The binder covered a patch of a UBC core domain-containing protein from Euphyllophyta, made up of a helix bearing both hydrophobic and acidic side chains and the loops that flank it. The binder itself was a miniprotein of 67 residues with two helices.

The target sequence was: MTLGSSGSSVVVPRNFRLLEELEKGEKGIGDGTVSYGMDDGDDIYMRSWTGTIIGPYNTVHEGRIYQLKLFCDKDYPEKPPSVRFHSRINMTCVNHETGVVESKKFGLLANWQQRFTMEDILTQLKKEMAASHNRKLVQPPEVGAYVMFLNVNVILSLWIWGSHIIQFWY

The starting binder was: DDDDDDEGLTEEQKEKKKGKRRMINLLLEMIAMLLAALANETDPQKRISIIKMIIMVIRRLVKVINR

Predicted starting complex, target first:
């Protein structure tokens, strides 16, 4: 038995869209080389997200794990999220001083459509890492050479940890 | 509302409890909206889609409650 309705039931697209993305991210994406999750599970606006990309094989990015921040503002998914690399990277579409993925240099953000997801963004960024114009770009040290006067002890810890991880992978 | 339950909690713990409560309320409101939509929908395919959404939101609600 079905109940009558004079119109399509239109749910709030943003909240349901973001919950669907959250469920997909928790279930796991493909081979696990890209992943994402919500930063605060109690944020009812579901704005702040963290993504991870494992650097593709046969590129200068191989062996590195990149953390990104994605921010879905109130107009998501009509507008794309803001996307910023937290991990240091040299890519043509990324401002290497801020880590921001510049929308005019990244086709998926430049020509955003509501059907595109955070998974699409991370997957396409991974593809861009392997593109001919990016795959051999000289990369900054993963941690070590980044020096900001925020906290010397934190920077030193990251330097030691980063050097250990790099040696372990080789 | 439940100030006695906040006894002994840090300010961080109090904010987390409030955040959890707000998320539960949001999910309950979303379920209520979907139930109202289901009550008014006759197309079997659209009804199935609404039911799938209800199940998804309930699954999230259970995760939040158990966290």
């Amino acid at each position: 038995m079905t109940l009558g309705s004079s119109g399509s039931s239109v749910v709030v697209p943003r909240n349901f869209r973001l919950l669907e993305e959250l469920e997909k991210g928790e279930k796991g994406i493909g081979d696990g080389t890209v992943s994402y999750g919500m930063d605060d599970g109690d944020d009812i606006y579901m704005r702040s997200w963290t993504g991870t990309i494992i650097g593709p094989y046969n590129t200068v990015h191989e062996g590195r794990i990149y953390q990104l921040k994605l921010f879905c503002d109130k107009d998501y998914p009509e507008k794309p999220p803001s996307v910023r690399f937290h991990s240091r990277i040299n890519m043509t579409c990324v401002n290497h001083e801020t880590g921001v993925v510049e929308s005019k240099k990244f086709g998926l953000l430049a020509n955003w459509q509501q059907r595109f997801t955070m998974e699409d963004i991370l997957t396409q960024l991974k593809k861009e890492m392997a593109a001919s114009h990016n795959r051999k770009l000289v990369q900054p040290p993963e941690v070590g050479a980044y020096v900001m006067f925020l906290n010397v002890n934190v920077i030193l810890s990251l330097w030691i940890w980063g050097s250990h991880i790099i040696q372990f992978w080789y | 509302d439940d100030d006695d339950d906040d006894e002994g909690l840090t300010e961080e713990q109090k904010e987390k409890k409030k955040g959890k409560r707000r998320m539960i309320n949001l999910l309950l409101e979303m379920i209520a909206m979907l139930l109202a939509a289901l009550a008014n929908e006759t197309d079997p395919q659209k009804r199935i889609s609404i039911i799938k959404m209800i199940i998804m939101v309930i699954r999230r609600l259970v995760k939040v409650i158990n966290r």

Every structure and effect described here was predicted by a model, and none was tested experimentally.

On the binder's first helix, Met23 and Leu26 lay against target Ile44, Met30 against Asn15, Phe16 and Leu19, Met33 against Val12, and Leu34 against Phe16. On its second, Met56 and Val57 rested on the target helix, while Arg60 and Lys63 formed salt bridges with target Glu23 and Glu26. The binder's terminal Arg67 reached target Gly41 and Asp42. Each step made two substitutions in the best design so far.

The first step changed methionine 33 to leucine and leucine 38 to tyrosine, and the variant was predicted to bind about equally well. The binder shifted, its Leu33 gave up target Val12, and position 38, farther along the first helix, remained out of steady contact. The Val12 contact thus seemed dispensable here. The starting design was retained.

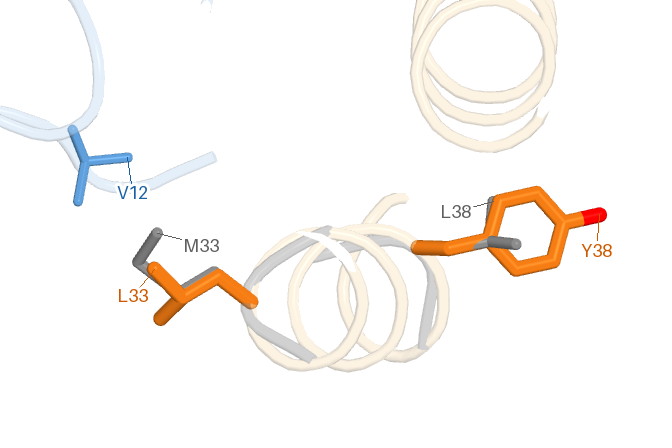
Methionine 33 to leucine and leucine 38 to tyrosine near target Val12, with the old binder laid onto the new pose, old side chains gray, new ones orange and target residues blue. Each close-up shows one of several predicted models, with close polar atoms joined by dashes; the discussion ignores those that don't recur across predictions.

Next to the starting design, the variant with alanine 39 to isoleucine and arginine 67 to tyrosine bound worse in the model. Position 39 made no lasting contact in either form. In a shifted pose, Tyr67 lost the arginine's hydrogen bond to the target Gly41 backbone and its salt bridge with Asp42, suggesting that this acidic loop preferred a positive partner.

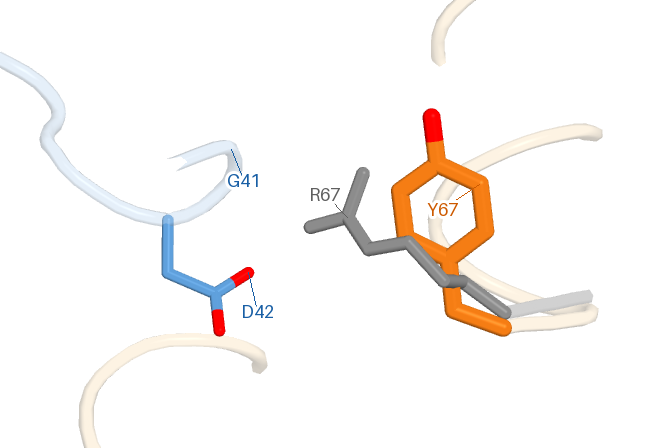
Arginine 67 to tyrosine, with target Gly41 and Asp42.

Judged against the same design, methionine 30 to isoleucine with glutamate 41 to glutamine diminished predicted binding. The pose moved, and Ile30 only grazed target Asn15 and Leu19, leaving Phe16 altogether. Since binder position 41 sat in a loop without steady contact, the shorter reach of branched isoleucine was the likelier cause.

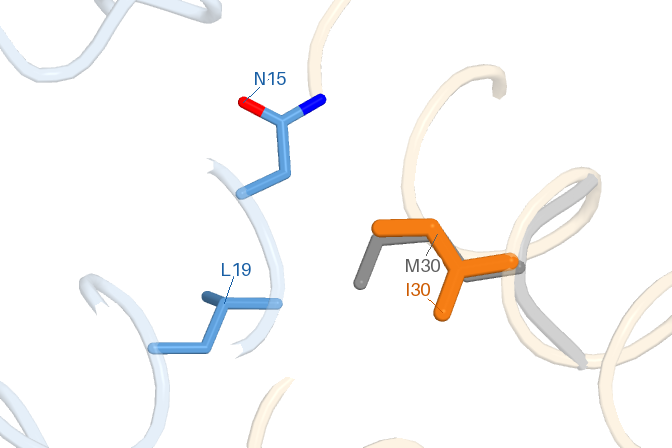
Methionine 30 to isoleucine, with target Asn15 and Leu19 and the old binder laid onto the new pose.

With leucine 34 to phenylalanine and serine 49 to glutamine, the design ended up binding better in the model. Phe34 extended the first helix's contact from target Phe16 to Leu3 and Pro13. On the second helix, where serine had made no steady contact, Gln49 lay against target Val10 and hydrogen-bonded to its backbone. The pose shifted, bringing binder Lys46 and Ile50 onto Val10 and Met53 onto target Val12. Engaging the target's N-terminal loop plausibly explained the gain, though neither substitution could be credited alone. Both were carried forward.

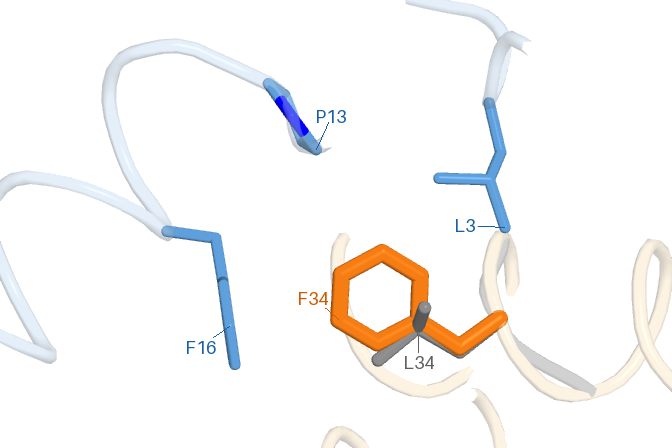
Leucine 34 to phenylalanine, with target Leu3, Pro13 and Phe16 and the old binder laid onto the new pose.

The variant with leucine 26 to valine and phenylalanine 34 to isoleucine was expected to bind far worse than this new best design. Val26 still met target Ile44, but Ile34 kept only Phe16. Binder Gln49 also let go of target Val10, so the damage may have included a looser hold on the N-terminal loop.

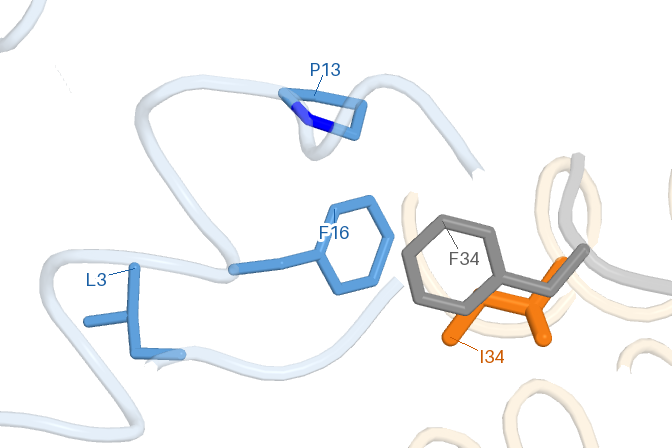
Phenylalanine 34 to isoleucine, with target Leu3, Pro13 and Phe16.

Beside the best design so far, the variant with valine 57 to tyrosine and lysine 63 to histidine had far worse computed binding. No reliable pose emerged. A bulky ring may not have fitted where valine had met target Phe16, and mostly neutral histidine would poorly replace lysine opposite Glu23 and Glu26.

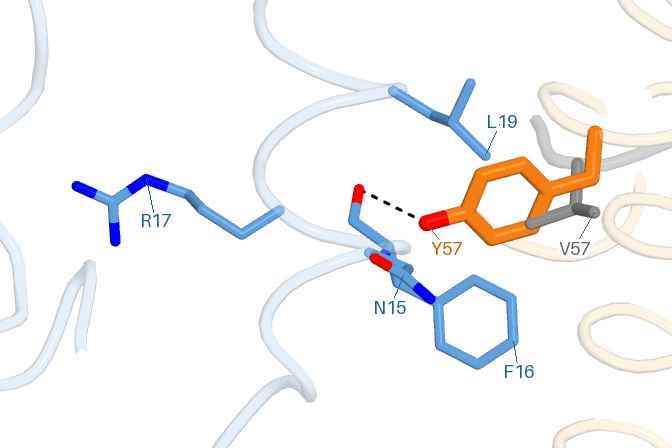
Valine 57 to tyrosine, with target Asn15, Phe16, Arg17 and Leu19.

Changing methionine 53 to glutamine and arginine 60 to lysine greatly diminished predicted binding, and the binder could not be placed with confidence. On the second helix, Met53 had covered target Val12 and Phe16, a greasy surface ill suited to an amide. Lysine preserved the charge that had faced target Glu23 and Glu26, making position 53 the stronger suspect.

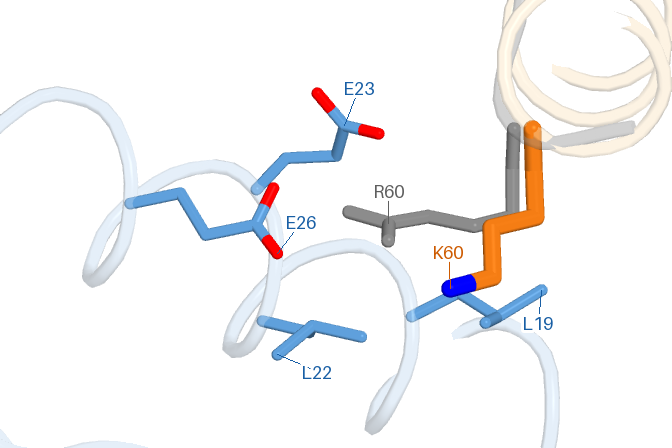
Arginine 60 to lysine, with target Leu19, Leu22, Glu23 and Glu26 and the variant laid onto the earlier pose.

As for methionine 33 to proline and methionine 56 to glutamate, the design ended up binding far worse in the model, without a dependable pose. Proline could have disrupted the first helix where methionine had touched target Met1 and Thr2. Glutamate put a negative charge where Met56 had lain on target Phe16, Leu19, Glu20 and Glu23, probably inviting repulsion as well as losing hydrophobic contact.

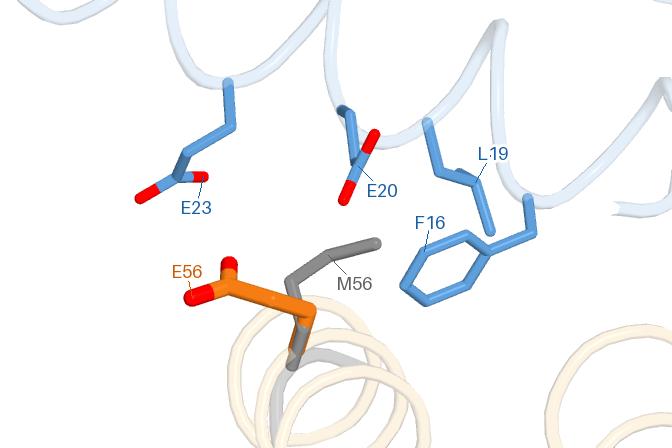
Methionine 56 to glutamate, with target Phe16, Leu19, Glu20 and Glu23.

The variant with methionine 33 to phenylalanine and arginine 60 to valine was predicted to bind far worse. Phe33 found no steady partner, and Val60 touched target Leu19 and Glu23 but could form no salt bridge. Contacts from binder Ile50 and Met53 to the target's N-terminal loop also lapsed, so lost charge need not have been the cause.

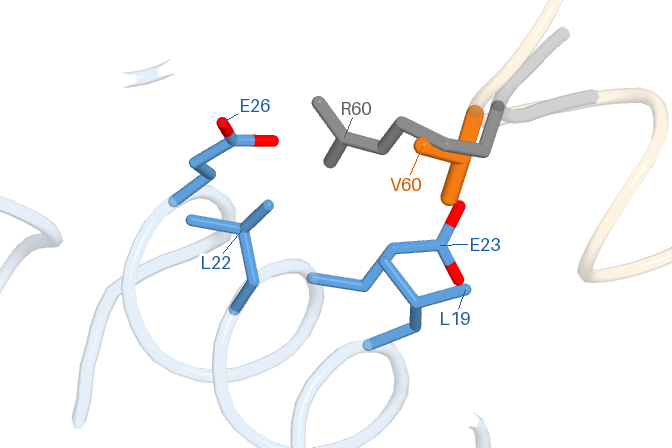
Arginine 60 to valine, with target Leu19, Leu22, Glu23 and Glu26.

Next to the best design so far, the variant with methionine 23 to arginine and arginine 67 to leucine bound far worse in the model. Its placement was uncertain. Met23 had rested on target Asp42 and Ile44, and Arg67 had paired with Asp42. A positive charge at position 23 apparently could not stand in for that arrangement, despite the loop's acidity.

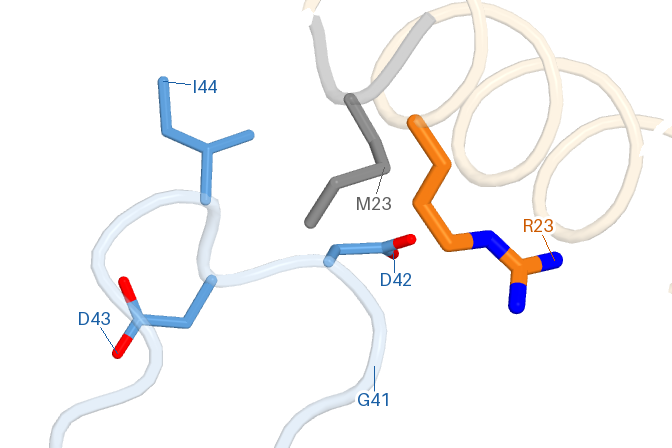
Methionine 23 to arginine, with target Gly41, Asp42, Asp43 and Ile44.

Together, alanine 37 to aspartate and methionine 53 to isoleucine conferred much weaker predicted binding. On the first helix, charged Asp37 left the hydrophobic target Leu3, while Ile53 kept Phe16 but lost Val12. The hydrogen bond from binder Gln49 went too, again pointing to a weakened grip on the target's N-terminal loop.

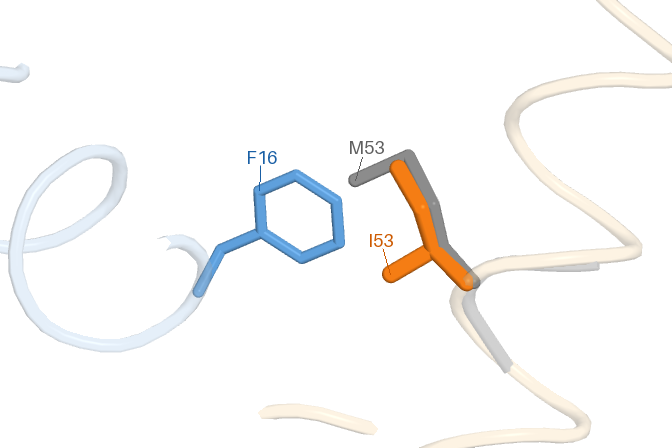
Methionine 53 to isoleucine, with target Phe16 and the old binder laid onto the new pose.

With glutamine 49 to glutamate and arginine 67 to histidine, computed binding ended up far worse. Glu49 lost target Val10 and merely brushed Met1, perhaps because a carboxylate cannot donate a hydrogen bond as an amide can. His67 meanwhile gave up the salt bridge with target Asp42.

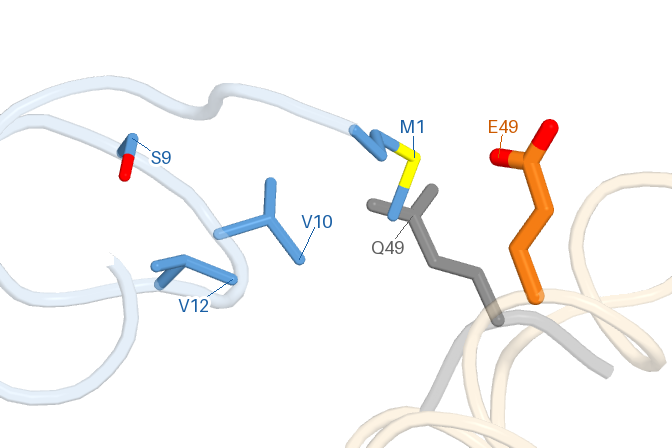
Glutamine 49 to glutamate, with target Met1, Ser9, Val10 and Val12.

The variant with leucine 26 to lysine and lysine 63 to arginine was expected to bind far worse. Lys26 still lay on target Ile44, and Arg63 paired with Glu23 but no longer Glu26. These modest changes hardly explained so large a loss, although holding a charge against isoleucine may have been costly.

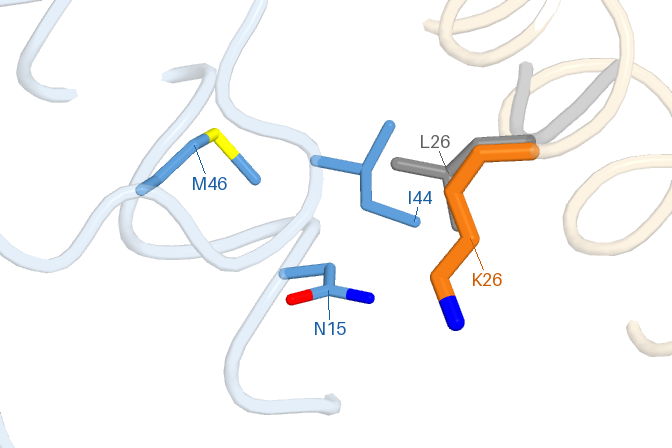
Leucine 26 to lysine, with target Asn15, Ile44 and Met46.

Compared with the best design so far, the variant with leucine 27 to tyrosine and lysine 46 to histidine bound worse in the model. Tyr27, on the first helix, kept target Leu19. His46, on the second, touched target Ser9 and Val10 but lacked lysine's hydrogen bonds to Ser5 and the Gly7 backbone. Binder Lys63 also lost target Glu23, and these polar losses may have contributed.

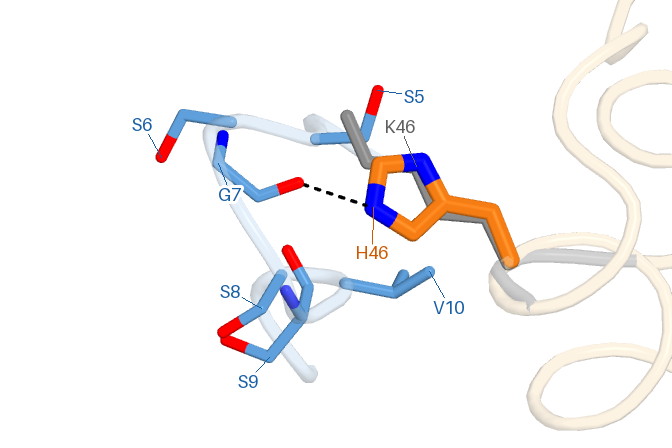
Lysine 46 to histidine, with target Ser5 through Val10 and the old binder laid onto the new pose.

Changing phenylalanine 34 to tyrosine and lysine 46 to tyrosine sharply diminished predicted binding. Tyr34 retained only target Phe16, and Tyr46 traded lysine's contacts for one with Gly4. Binder Gln49 lost its hydrogen bond and Ile50 parted from target Val10, consistent with partial release of that loop.

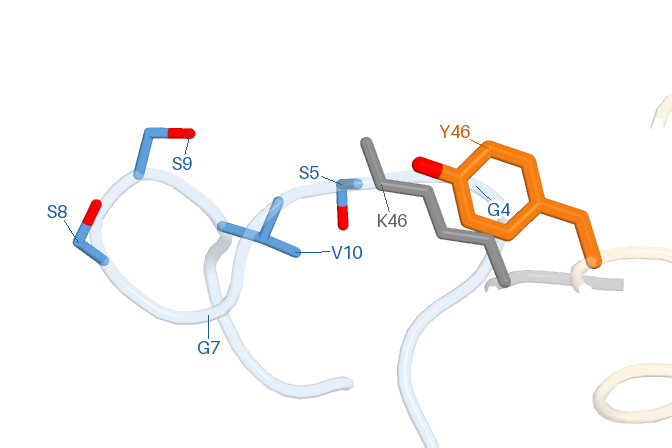
Lysine 46 to tyrosine, with target Gly4, Ser5 and Gly7 through Val10.

As for lysine 18 to arginine and phenylalanine 34 to alanine, the design ended up binding better in the model. Position 18, on the first helix, made no steady contact before or after. Ala34 kept target Phe16 but lost Leu3 and Pro13, while binder Met23 gained target Asp43. The contacts did not explain the improvement, although Gln49 kept its hydrogen bond, as it had not in the Ile34 and Tyr34 variants. The ring was evidently dispensable, and both substitutions were carried forward.

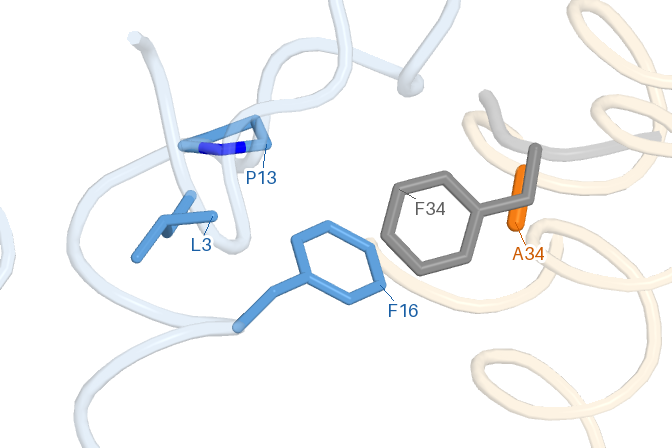
Phenylalanine 34 to alanine, with target Leu3, Pro13 and Phe16.

The variant with leucine 26 to arginine and leucine 27 to histidine was predicted to bind far worse than this new best design. Arg26 stayed on target Ile44 and His27 met Leu19 more fully than leucine had, while binder Met23 lost target Asp43. Polar side chains probably suited these hydrophobic partners poorly, even when they reached them.

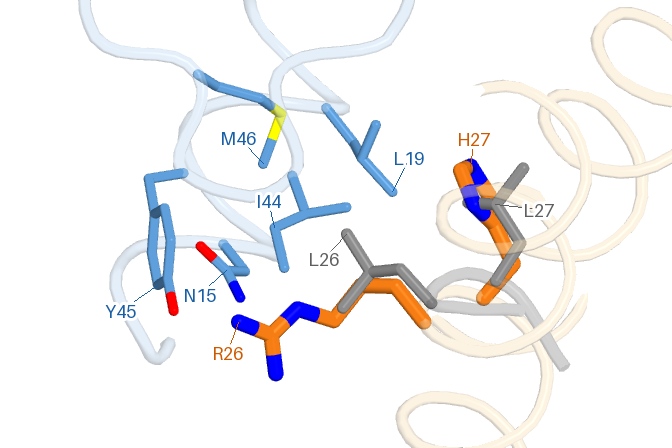
Leucine 26 to arginine and leucine 27 to histidine, with target Asn15, Leu19, Ile44, Tyr45 and Met46.

Next to the best design so far, the variant with lysine 46 to asparagine and arginine 60 to glutamine bound about equally well in the model. Asn46 kept target Val10 and hydrogen-bonded to the Ser8 backbone. Gln60 lost the salt bridge with target Glu26, and binder Gln49 lost its hydrogen bond, but Arg67 gained one to the target Gly41 backbone. Gains may have offset losses, and neither substitution was kept.

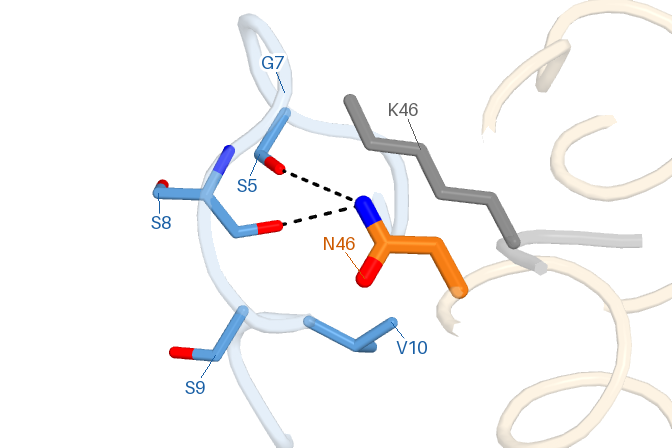
Lysine 46 to asparagine, with target Ser5 and Gly7 through Val10.

Judged against the same design, glutamate 11 to proline with glutamate 29 to aspartate conferred essentially no change in predicted binding. Neither first-helix position steadily touched the target in either form. Binder Met33 gained target Met1 and Thr2, and Ala37 gained Leu3, without evident benefit. The substitutions were not kept.

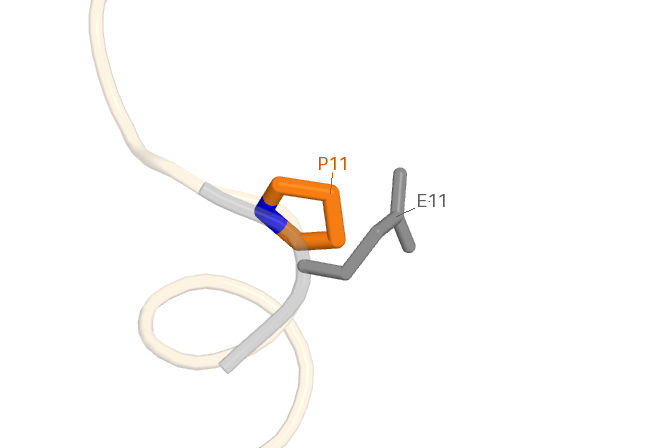
Glutamate 11 to proline, with no target residue near enough to be drawn.

The best design overall came from the sixteenth step and was predicted to bind far better than the start, with a confidently modelled interface. Its net substitutions were lysine 18 to arginine, leucine 34 to alanine and serine 49 to glutamine.

Its sequence was: DDDDDDEGLTEEQKEKKRGKRRMINLLLEMIAMALAALANETDPQKRIQIIKMIIMVIRRLVKVINR

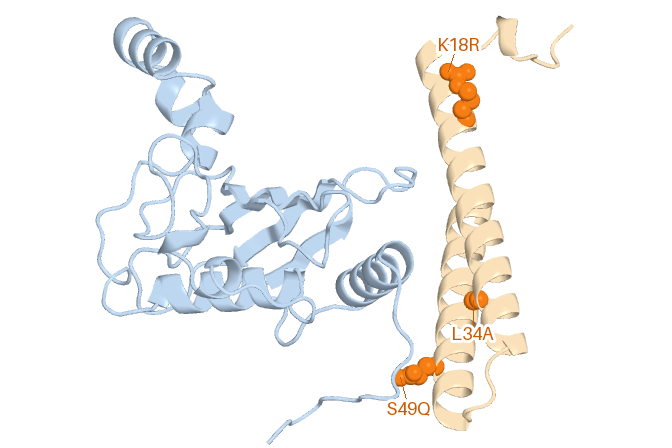
The final complex, with the target pale blue, the binder pale orange and side chains differing from the start as orange spheres.

Because substitutions always came in pairs, each positional preference remained an inference. The predictions favored a hydrophobic center, with flexible methionines at binder positions 30, 53 and 56 and a compact valine at 57 around target Phe16 and Leu19. Alanine sufficed at 34. They also favored nonpolar side chains at binder positions 23 and 26 against target Ile44. Along the target's N-terminal loop, the preferred design used binder Gln49 and Ile50 at Val10, with lysine at 46, where asparagine also appeared acceptable.

At the acidic rim, the predictions favored binder Lys63 facing target Glu26 and Arg67 facing Asp42. Binder Arg59 and Arg60 paired with target Glu23 and Glu26 respectively, though the former was never varied and the latter gave way to glutamine in one pair without net cost. The changes to avoid were polar or charged groups on the hydrophobic contacts, shorter branched side chains at 26, 30 or 53, rings at 46 or 57, an acid at 49, proline in mid-helix, and loss of the terminal arginine.